Mutating an antibody Fv against a dodecin domain-containing protein

A glutamate projecting from a helix was the landmark of the site on this target, a dodecin domain-containing protein. Beside it lay a patch of nonpolar side chains, and beyond that a strand carrying further acidic residues. The binder was an antibody Fv, with heavy and light variable domains. All structures and outcomes described here were computed, with nothing measured in the laboratory.

Target sequence: MAVLNTIELEGVSEVGWREAAHEALKEASKTLRNIQRLDILGTTAVVRDDAIVEYRTQVRLTFEVESTR

Starting design: VH: QVHLVQSGSELKKPGASVKVSCKASGYTSDDYGIKWVRQAPGQGLEWMGWISTDSRMRAYAQGFTGRFVFSLDTSVDTAFLEISSLKTEDTGIYYCATTEDDDEESKGRFLGNLSVWGRGTLVTVSS VL: QSVLTQPPSASGTPGQSVNISCSGSSSDGDDEDFYWYQQLPGTAPKLLIYRDDERPSGVPDRFSGSKSDTSASLAISGLRSEDEADYYCATFDAGRFGTLFGGGTKLTVL

Predicted structure:
């Protein structure tokens, strides 16, 4: 029987908010299988000297967990 | 061999902020993360979440998705836990921990294998 | 949500054996690895058992772990007064993307 679970992560990138979300997904994929959905919960950026130097994207991942009971 | 050295104890008032440091040495892989565990006085161990040393991705356990921020400064091999808008219930010992073993057979489970611990940082929040 | 249940306390006399149980599971079912941590009074936790029954270097062989479907057990033989500590079982929990800790067992050596 399969169960859907969610986790909330914050990805980081120097390139963009989409890339930050992809970093979170990439990292989660090392541990989790069957990730089916990524929801954007928010975006922020670190600003220095009138420039964005870091992008942060808060995501919720939905994934399947197999139950053997 | 990996060692984690944590900053000293902190005494704060409600509403203040605190930043706990966890300096690492002897990393054997850049693909492990720094895990944070809280222990309130007289209580058990409580998982807070972790930050990846590779991607700097942050994962926060439920209940820690607001006032708690994990960060990493790789130039000095130091992870940080910042707690804003401190409340008296934030009082406790904050541990950092990591996994020394980079064996691929434990790859999907390294988050449960906390083989190295800092000594903990006591944060006391009282008015 | 998943819960690991441990007895809140256990006791024994020096030289005896004691078992500390840990029951329950994460949402992942019966292929979980269980970990045990020892916390001596006033100190940080220390990894005692990993992957159900393996001991890190420096952990005496009088500490042993075992697992069945939804439970794990820590056995301590030849109890010594320095074994008086809190003991936590743990497992990976995909739903937490992290560690699920048991509530802990306070071991008293009488």
């Amino acid at each position: 029987m399969a169960v859907l679970n969610t986790i909330e992560l914050e990805g980081v990138s120097e390139v963009g908010w989409r890339e930050a979300a992809h970093e979170a997904l990439k990292e989660a994929s090392k541990t989790l299988r069957n990730i089916q959905r990524l929801d954007i919960l928010g975006t922020t950026a670190v600003v220095r000297d009138d420039a964005i130097v870091e992008y942060r994207t808060q995501v919720r991942l939905t994934f399947e967990v197999e139950s053997t009971r | 061999q990996v060692h984690l050295v944590q900053s000293g104890s902190e005494l704060k008032k409600p509403g203040a902020s605190v930043k706990v440091s966890c300096k690492a040495s002897g990393y054997t892989s850049d693909d492990y993360g720094i895990k944070w565990v809280r222990q309130a006085p007289g209580q058990g161990l409580e998982w807070m979440g972790w930050i990846s040393t590779d991607s700097r991705m942050r994962a926060y356990a439920q209940g820690f998705t607001g006032r708690f921020v994990f960060s990493l400064d790789t130039s000095v091999d130091t992870a940080f836990l910042e707690i804003s808008s401190l409340k008296t219930e934030d009082t406790g010992i904050y541990y950092c921990a990591t996994t020394e073993d980079d064996d691929e057979e434990s790859k999907g489970r390294f988050l449960g294998n906390l083989s190295v611990w800092g000594r903990g940082t006591l944060v006391t929040v009282s008015s | 949500q998943s819960v690991l249940t441990q007895p809140p306390s256990a006791s024994g006399t020096p030289g005896q054996s004691v078992n500390i149980s840990c029951s329950g599971s994460s949402s992942d079912g019966d292929d979980e690895d269980f970990y045990w941590y020892q916390q001596l009074p006033g100190t940080a936790p220390k990894l005692l058992i990993y992957r159900d029954d393996e001991r890190p270097s420096g952990v005496p062989d009088r500490f042993s772990g075992s697992k069945s479907d939804t439970s794990a057990s820590l056995a301590i033989s030849g109890l010594r007064s320095e074994d008086e500590a809190d003991y936590y079982c743990a497992t990976f929990d995909a739903g937490r993307f992290g560690t699920l800790f048991g509530g802990g067992t306070k071991l008293t050596v009488l």

Residues are numbered sequentially along each chain, without an antibody numbering scheme. The landmark glutamate was target Glu27, and the starting design surrounded it with heavy Trp50, Ser52, Ser55 and Met57 of CDR-H2. From the same loop, heavy Arg56 and Arg58 formed salt bridges with target Glu14 and Glu10. Light Phe97 of CDR-L3 covered the nonpolar patch at target Ile7, Leu9, Ala28, Thr31 and Leu32. Each step altered the best design so far and was compared with it.

The first step combined heavy Ser106Asp, heavy Gly112Ala and light Ala94Ile, and the variant ranked about the same. Neither heavy position, both in CDR-H3, had a consistent contact before or after. Light Ala94 had rested against target Phe63, whereas isoleucine met target Leu32, exchanging one nonpolar contact for another. The starting design was retained.

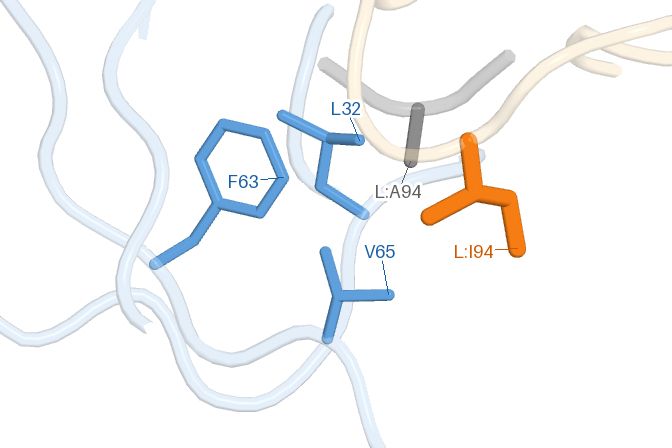
Light Ala94Ile near target Leu32, Phe63 and Val65, with the old side chain in gray, the new one in orange and target residues in blue. Only one of the repeated predictions is pictured each time, with dashes for its possible hydrogen bonds; the text counts only contacts that most of the models share.

Heavy Leu111Arg, in CDR-H3, made the design far less likely to bind, by the model. The leucine had only grazed target Thr31, and with arginine the complex could not be predicted reliably. So small a contact does not explain the drop. The leucine may have supported the loop's shape, or a positive charge may have been unwelcome near target Lys30. The mutation was dropped.

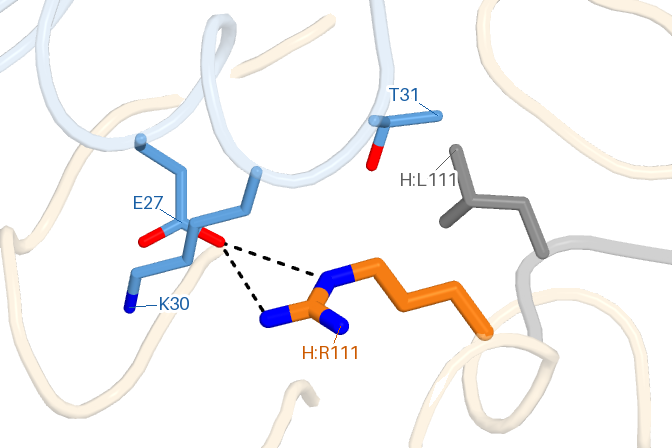
Heavy Leu111Arg with target Glu27, Lys30 and Thr31.

With heavy Ser52Glu, heavy Ala59Pro and light Asp30Ser, the design ranked far lower and was set aside. Heavy Ser52 had hydrogen-bonded to target Glu27, heavy Ala59 had brushed target Glu8 and Leu9, and light Asp30 had a backbone hydrogen bond with target Thr68. The variant had no dependable docking position. A glutamate facing target Glu27 would be expected to repel it, and proline could distort CDR-H2, but the causes were not separated.

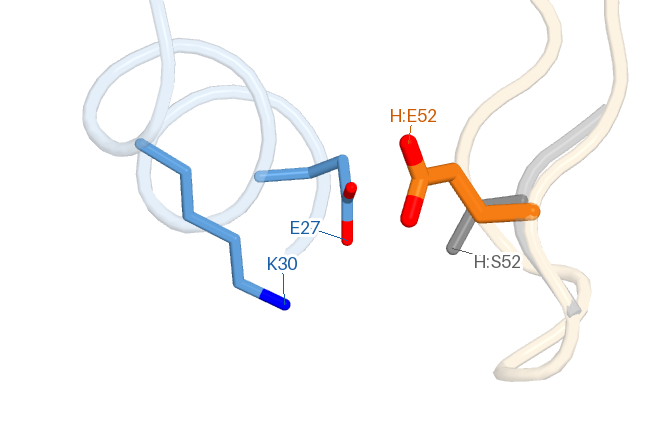
Heavy Ser52Glu with target Glu27 and Lys30, the variant superimposed on the earlier design's pose.

The next step introduced heavy Arg58His, light Phe92Thr and light Ala94Thr, and predicted binding became much less likely. Heavy Arg58 had held target Glu10 through both a salt bridge and a hydrogen bond between backbones. Light Phe92 and Ala94 had leaned on target Thr31 and Phe63, respectively. The model could not place the variant with confidence, perhaps because a charge pair and nonpolar contacts were disturbed together. None of the mutations was kept.

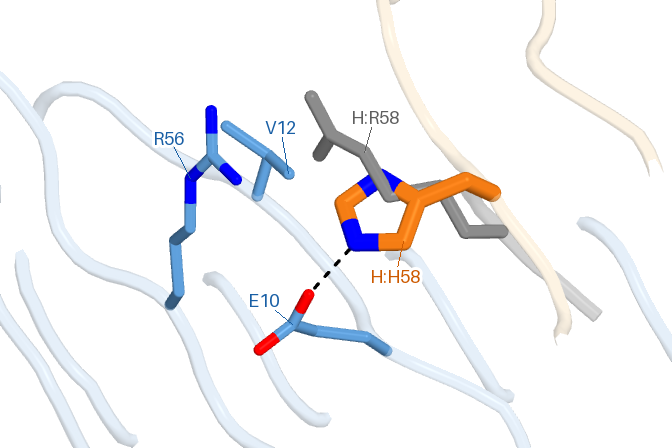
Heavy Arg58His with target Glu10, Val12 and Arg56.

Light Asp31Asn left the ranking essentially unchanged. Neither side chain at this CDR-L1 position engaged the target consistently, so removing the charge apparently mattered little. The starting design remained the best so far.

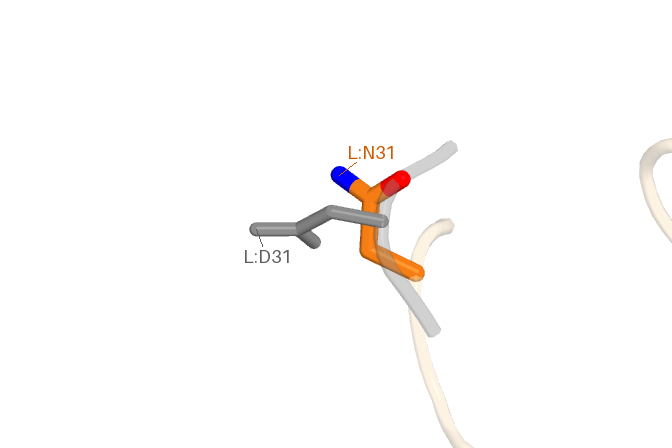
Light Asp31Asn, with no target residue near enough to be drawn.

Heavy Met57Val, light Asp33Tyr and light Ala94Ile together ranked higher. Heavy Met57 had lain against target Leu9, Ala24 and Glu27, and valine kept these contacts while adding target Glu23. A compact, branched side chain may suit this junction of strand and helix. Light Ile94 touched target Phe63, as alanine had, and light position 33 stayed clear of the target. Elsewhere, heavy Arg109 and Phe110 moved against target Lys30 and Glu27, while heavy Ser52 and light Phe92 loosened their contact with the helix. No single mutation could be credited, and all three were carried forward.

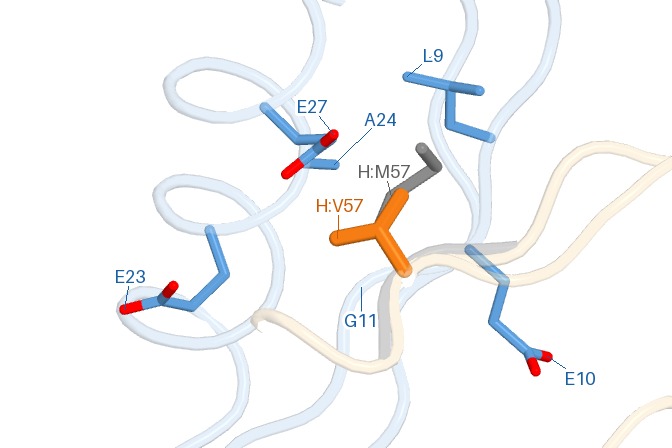
Heavy Met57Val with target Leu9, Glu10, Gly11, Glu23, Ala24 and Glu27.

Adding heavy Ser55His, Thr99Ala and Glu105Asn made the design more likely to bind, by the model. Histidine gave up the serine's hydrogen bond to target Glu27 and only skimmed target Val12 and Glu14. The two CDR-H3 positions had no lasting contacts in either form. The interface shifted, however: heavy Arg56 gained a backbone-to-backbone hydrogen bond with target Val12 and a contact with Glu23. Heavy Asp54 lost its salt bridge to target Lys30 and approached the like-charged Glu23, and the recently gained contacts of heavy Arg109 and Phe110 receded. Closer pairing with the strand may have outweighed these costs. This variant became the best design so far.

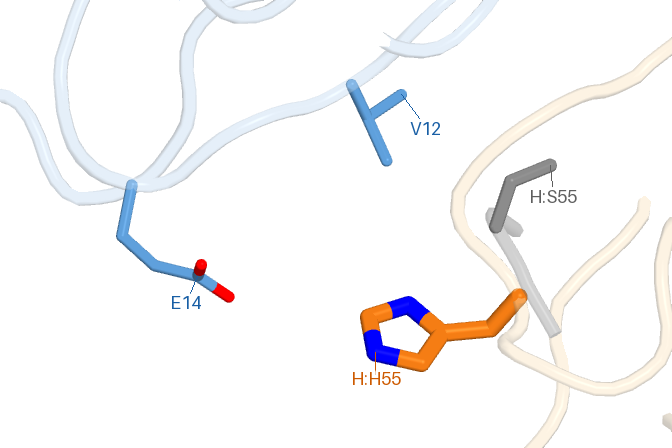
Heavy Ser55His with target Val12 and Glu14, the old binder superimposed on the new pose.

A variant carrying heavy Val57Ala, heavy Phe110Leu and light Asp31Glu ranked lower. Alanine retained the contact with target Glu27 but no longer reached Leu9, Glu23 or Ala24. Heavy Leu110 met target Thr31 just as phenylalanine had, and light Glu31 lost a marginal contact with target Arg69. An underfilled space at heavy position 57 was the most plausible cause, although it was not tested alone. The variant was discarded.

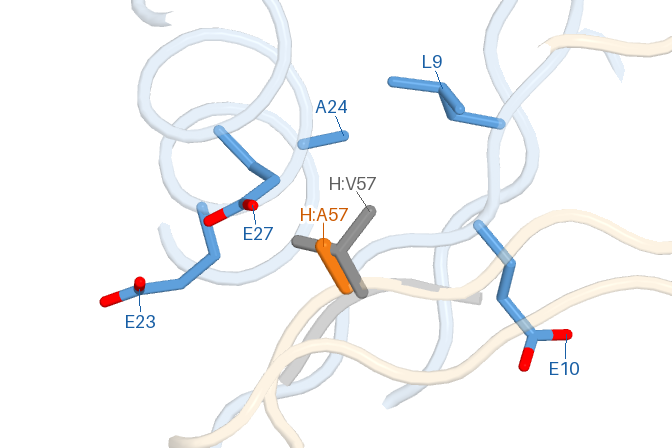
Heavy Val57Ala with target Leu9, Glu10, Glu23, Ala24 and Glu27.

Heavy Ser52Asp, light Asp28Gly and light Ile94Arg sent the design far down the ranking. Heavy Ser52 and light Asp28 had been in faint contact with target Glu27 and Arg69, respectively, and light Ile94 had sat against target Phe63. No trustworthy arrangement emerged for the variant, which was not kept. Either another acid beside target Glu27 or a charge on the nonpolar surface could have been responsible.

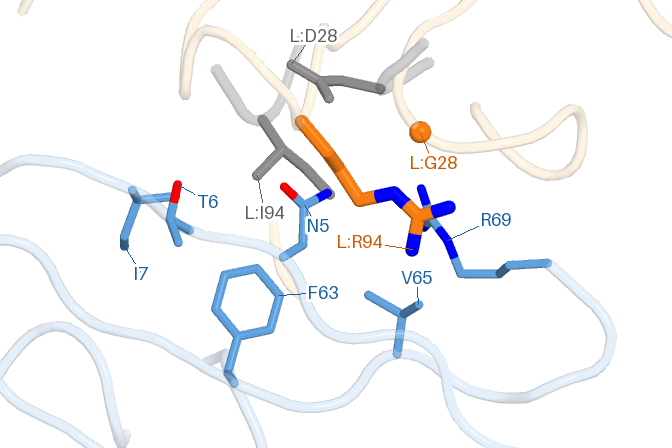
Light Ile94Arg and Asp28Gly with target Asn5, Thr6, Ile7, Phe63, Val65 and Arg69, the variant superimposed on the earlier design's pose.

The reversion heavy His55Ser, made together with heavy Arg109Asp and Gly112Ala, ranked much lower. Serine recovered its hydrogen bond to target Glu27, and heavy Asp54 its salt bridge to target Lys30, but heavy Arg56 lost the backbone bond to target Val12 and the contact with Glu23. Heavy Asp109 lacked the arginine's slight contact with target Lys30 and Thr31, and heavy position 112 remained uninvolved. The reversal of the earlier shift suggested that histidine favored strand pairing, though the accompanying mutations left this uncertain. The best design so far stood.

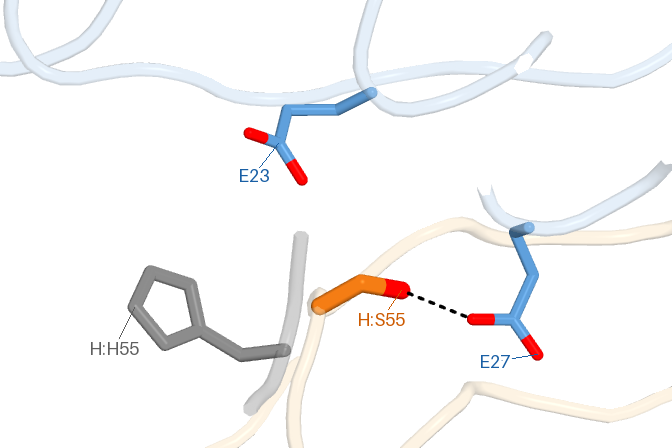
Heavy His55Ser with target Glu23 and Glu27, the old binder superimposed on the new pose.

When heavy Lys107Pro, heavy Arg109Asp and light Glu32Leu were combined, the model rated binding far less likely. Heavy Lys107 had pressed against target Thr31, whereas proline merely brushed Lys30, and heavy Asp109 again stood clear of the helix. Light position 32 made no regular contact either way, although light Asp28 gained a hydrogen bond to target Asn5. Proline may have reshaped CDR-H3, since the lost contacts seemed modest for such a fall. These mutations were abandoned.

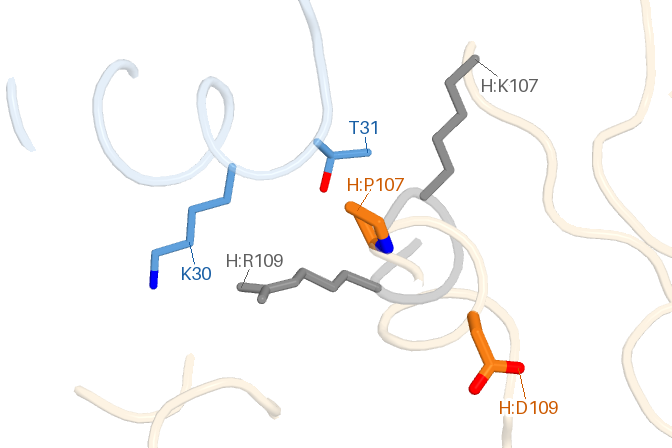
Heavy Lys107Pro and Arg109Asp with target Lys30 and Thr31.

Light Phe97Trp, made alone, ranked higher. In the best design so far, the phenylalanine's contacts had narrowed to target Ile7 and Leu9 on the strand. Tryptophan kept these and also reached target Ala28, Thr31 and Leu32 on the helix. Its larger ring system probably spanned the nonpolar patch more completely, and it was carried forward.

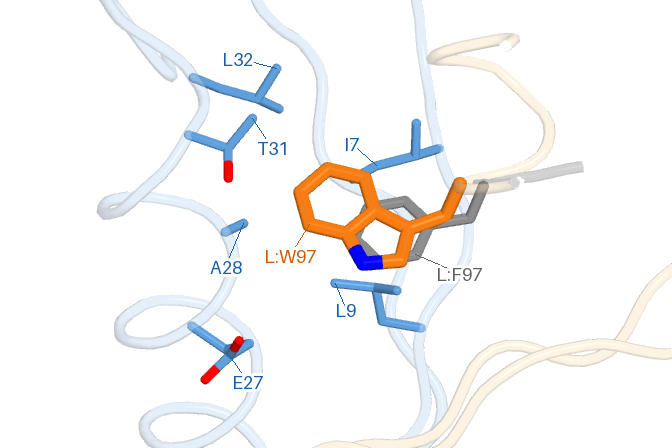
Light Phe97Trp with target Ile7, Leu9, Glu27, Ala28, Thr31 and Leu32.

After heavy Arg56Phe, the design ranked far lower. The arginine had supplied a salt bridge to target Glu14, contacts with Val12 and Glu23, and the backbone bond to Val12. With phenylalanine, the predicted placement became unreliable. An aromatic ring offers no countercharge to glutamates, which suggested that this acidic corner called for a basic side chain. Arginine stayed.

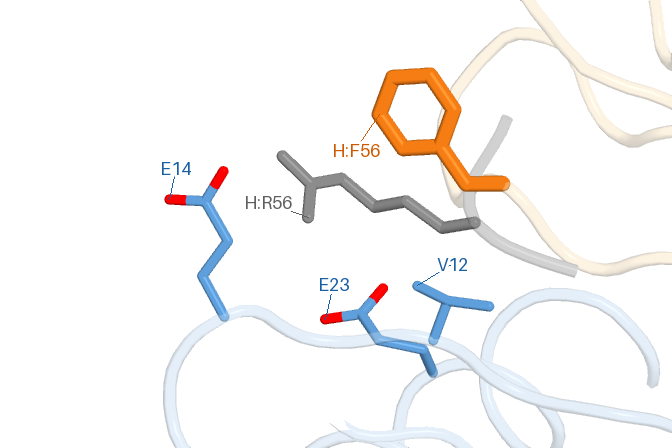
Heavy Arg56Phe with target Val12, Glu14 and Glu23.

Heavy His55Phe, heavy Arg58Tyr and light Trp97Tyr gave a design less likely to bind, by the model. Heavy Phe55 lost the histidine's faint contacts. Heavy Tyr58 preserved the backbone bond to target Glu10 and lay against target Val12 and Arg56, relieving a like-charge pairing with the latter but forfeiting the Glu10 salt bridge. Light Tyr97 hydrogen-bonded to the backbone of target Glu27 but no longer touched Ala28. Heavy Arg56 also slipped off the side of target Val12. The losses apparently exceeded the gains, and the variant was passed over.

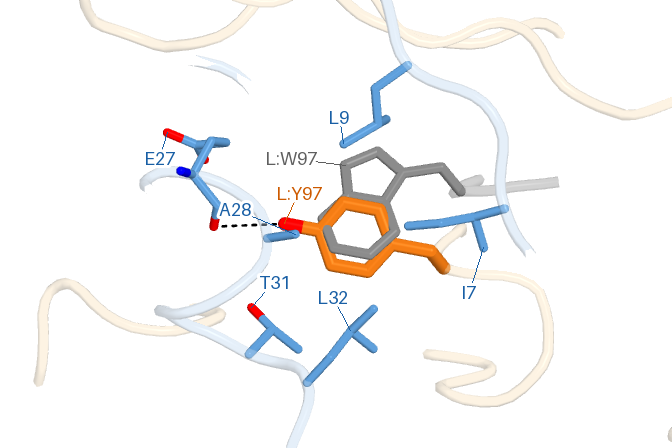
Light Trp97Tyr with target Ile7, Leu9, Glu27, Ala28, Thr31 and Leu32.

Heavy Arg109Glu ranked about level with the best design so far and was not adopted. Arginine had rested on target Lys30 and Thr31, while glutamate found no regular partner. That contact therefore seemed dispensable, and charge reversal here was an unlikely sole explanation for the earlier falls involving heavy Arg109Asp.

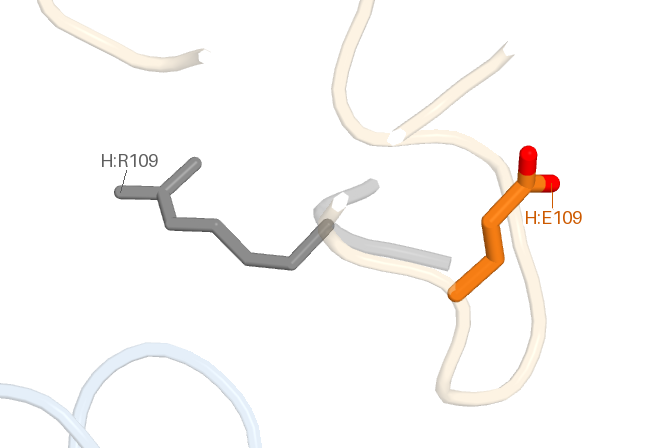
Heavy Arg109Glu, the old binder superimposed on the new pose, with no target residue near enough to be drawn.

Light Ile94Asn lowered the ranking sharply. Isoleucine had fitted against target Leu32 and Phe63, whereas asparagine made only glancing contact with target Thr6, Ile7 and Phe63. A polar amide was probably a poor partner for this nonpolar surface, in keeping with the earlier variants that carried threonine or arginine here. Isoleucine was retained.

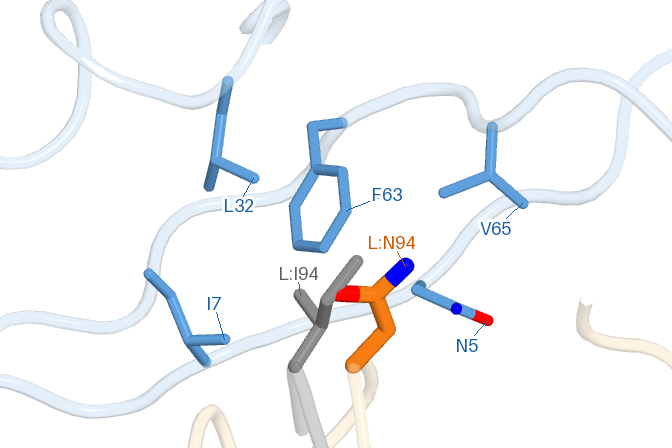
Light Ile94Asn with target Asn5, Ile7, Leu32, Phe63 and Val65.

The best design overall was the one completed by light Phe97Trp. It also carried heavy Ser55His, Met57Val, Thr99Ala and Glu105Asn, and light Asp33Tyr and Ala94Ile. It ranked far higher than the starting design, and its interface was predicted with confidence.

Final design: VH: QVHLVQSGSELKKPGASVKVSCKASGYTSDDYGIKWVRQAPGQGLEWMGWISTDHRVRAYAQGFTGRFVFSLDTSVDTAFLEISSLKTEDTGIYYCATAEDDDENSKGRFLGNLSVWGRGTLVTVSS VL: QSVLTQPPSASGTPGQSVNISCSGSSSDGDDEYFYWYQQLPGTAPKLLIYRDDERPSGVPDRFSGSKSDTSASLAISGLRSEDEADYYCATFDIGRWGTLFGGGTKLTVL

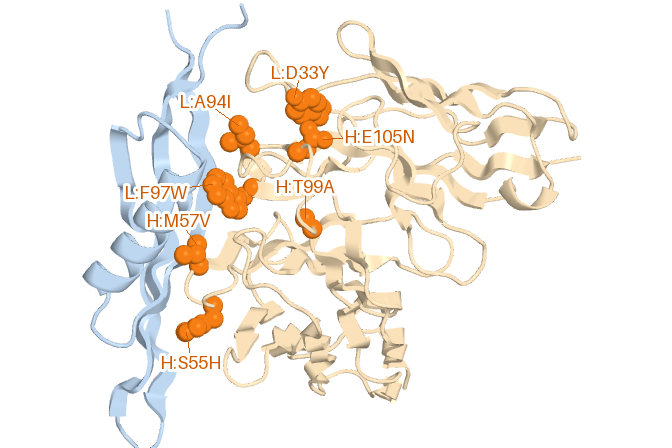
The whole final complex, with the target in pale blue, the binder in pale orange and side chains that differ from the start as orange spheres.

Against this target, the predictions favored nonpolar cover between strand and helix, with positive charges along the acidic strand. Tryptophan suited light position 97, across target Ile7, Leu9, Ala28, Thr31 and Leu32, and a nonpolar residue such as isoleucine suited light position 94, beside target Leu32 and Phe63. Heavy Arg56 paired with target Glu14 and the backbone of Val12. On the weaker evidence of combined mutations, the predictions also preferred arginine at heavy position 58 opposite target Glu10, valine at heavy 57 against target Leu9 and Ala24, and histidine at heavy 55. They disfavored polar or charged residues at light 94, phenylalanine at heavy 56 and arginine in place of heavy Leu111. Less certainly, they argued against proline at heavy 59 or 107, and against an acid at heavy 52, facing target Glu27.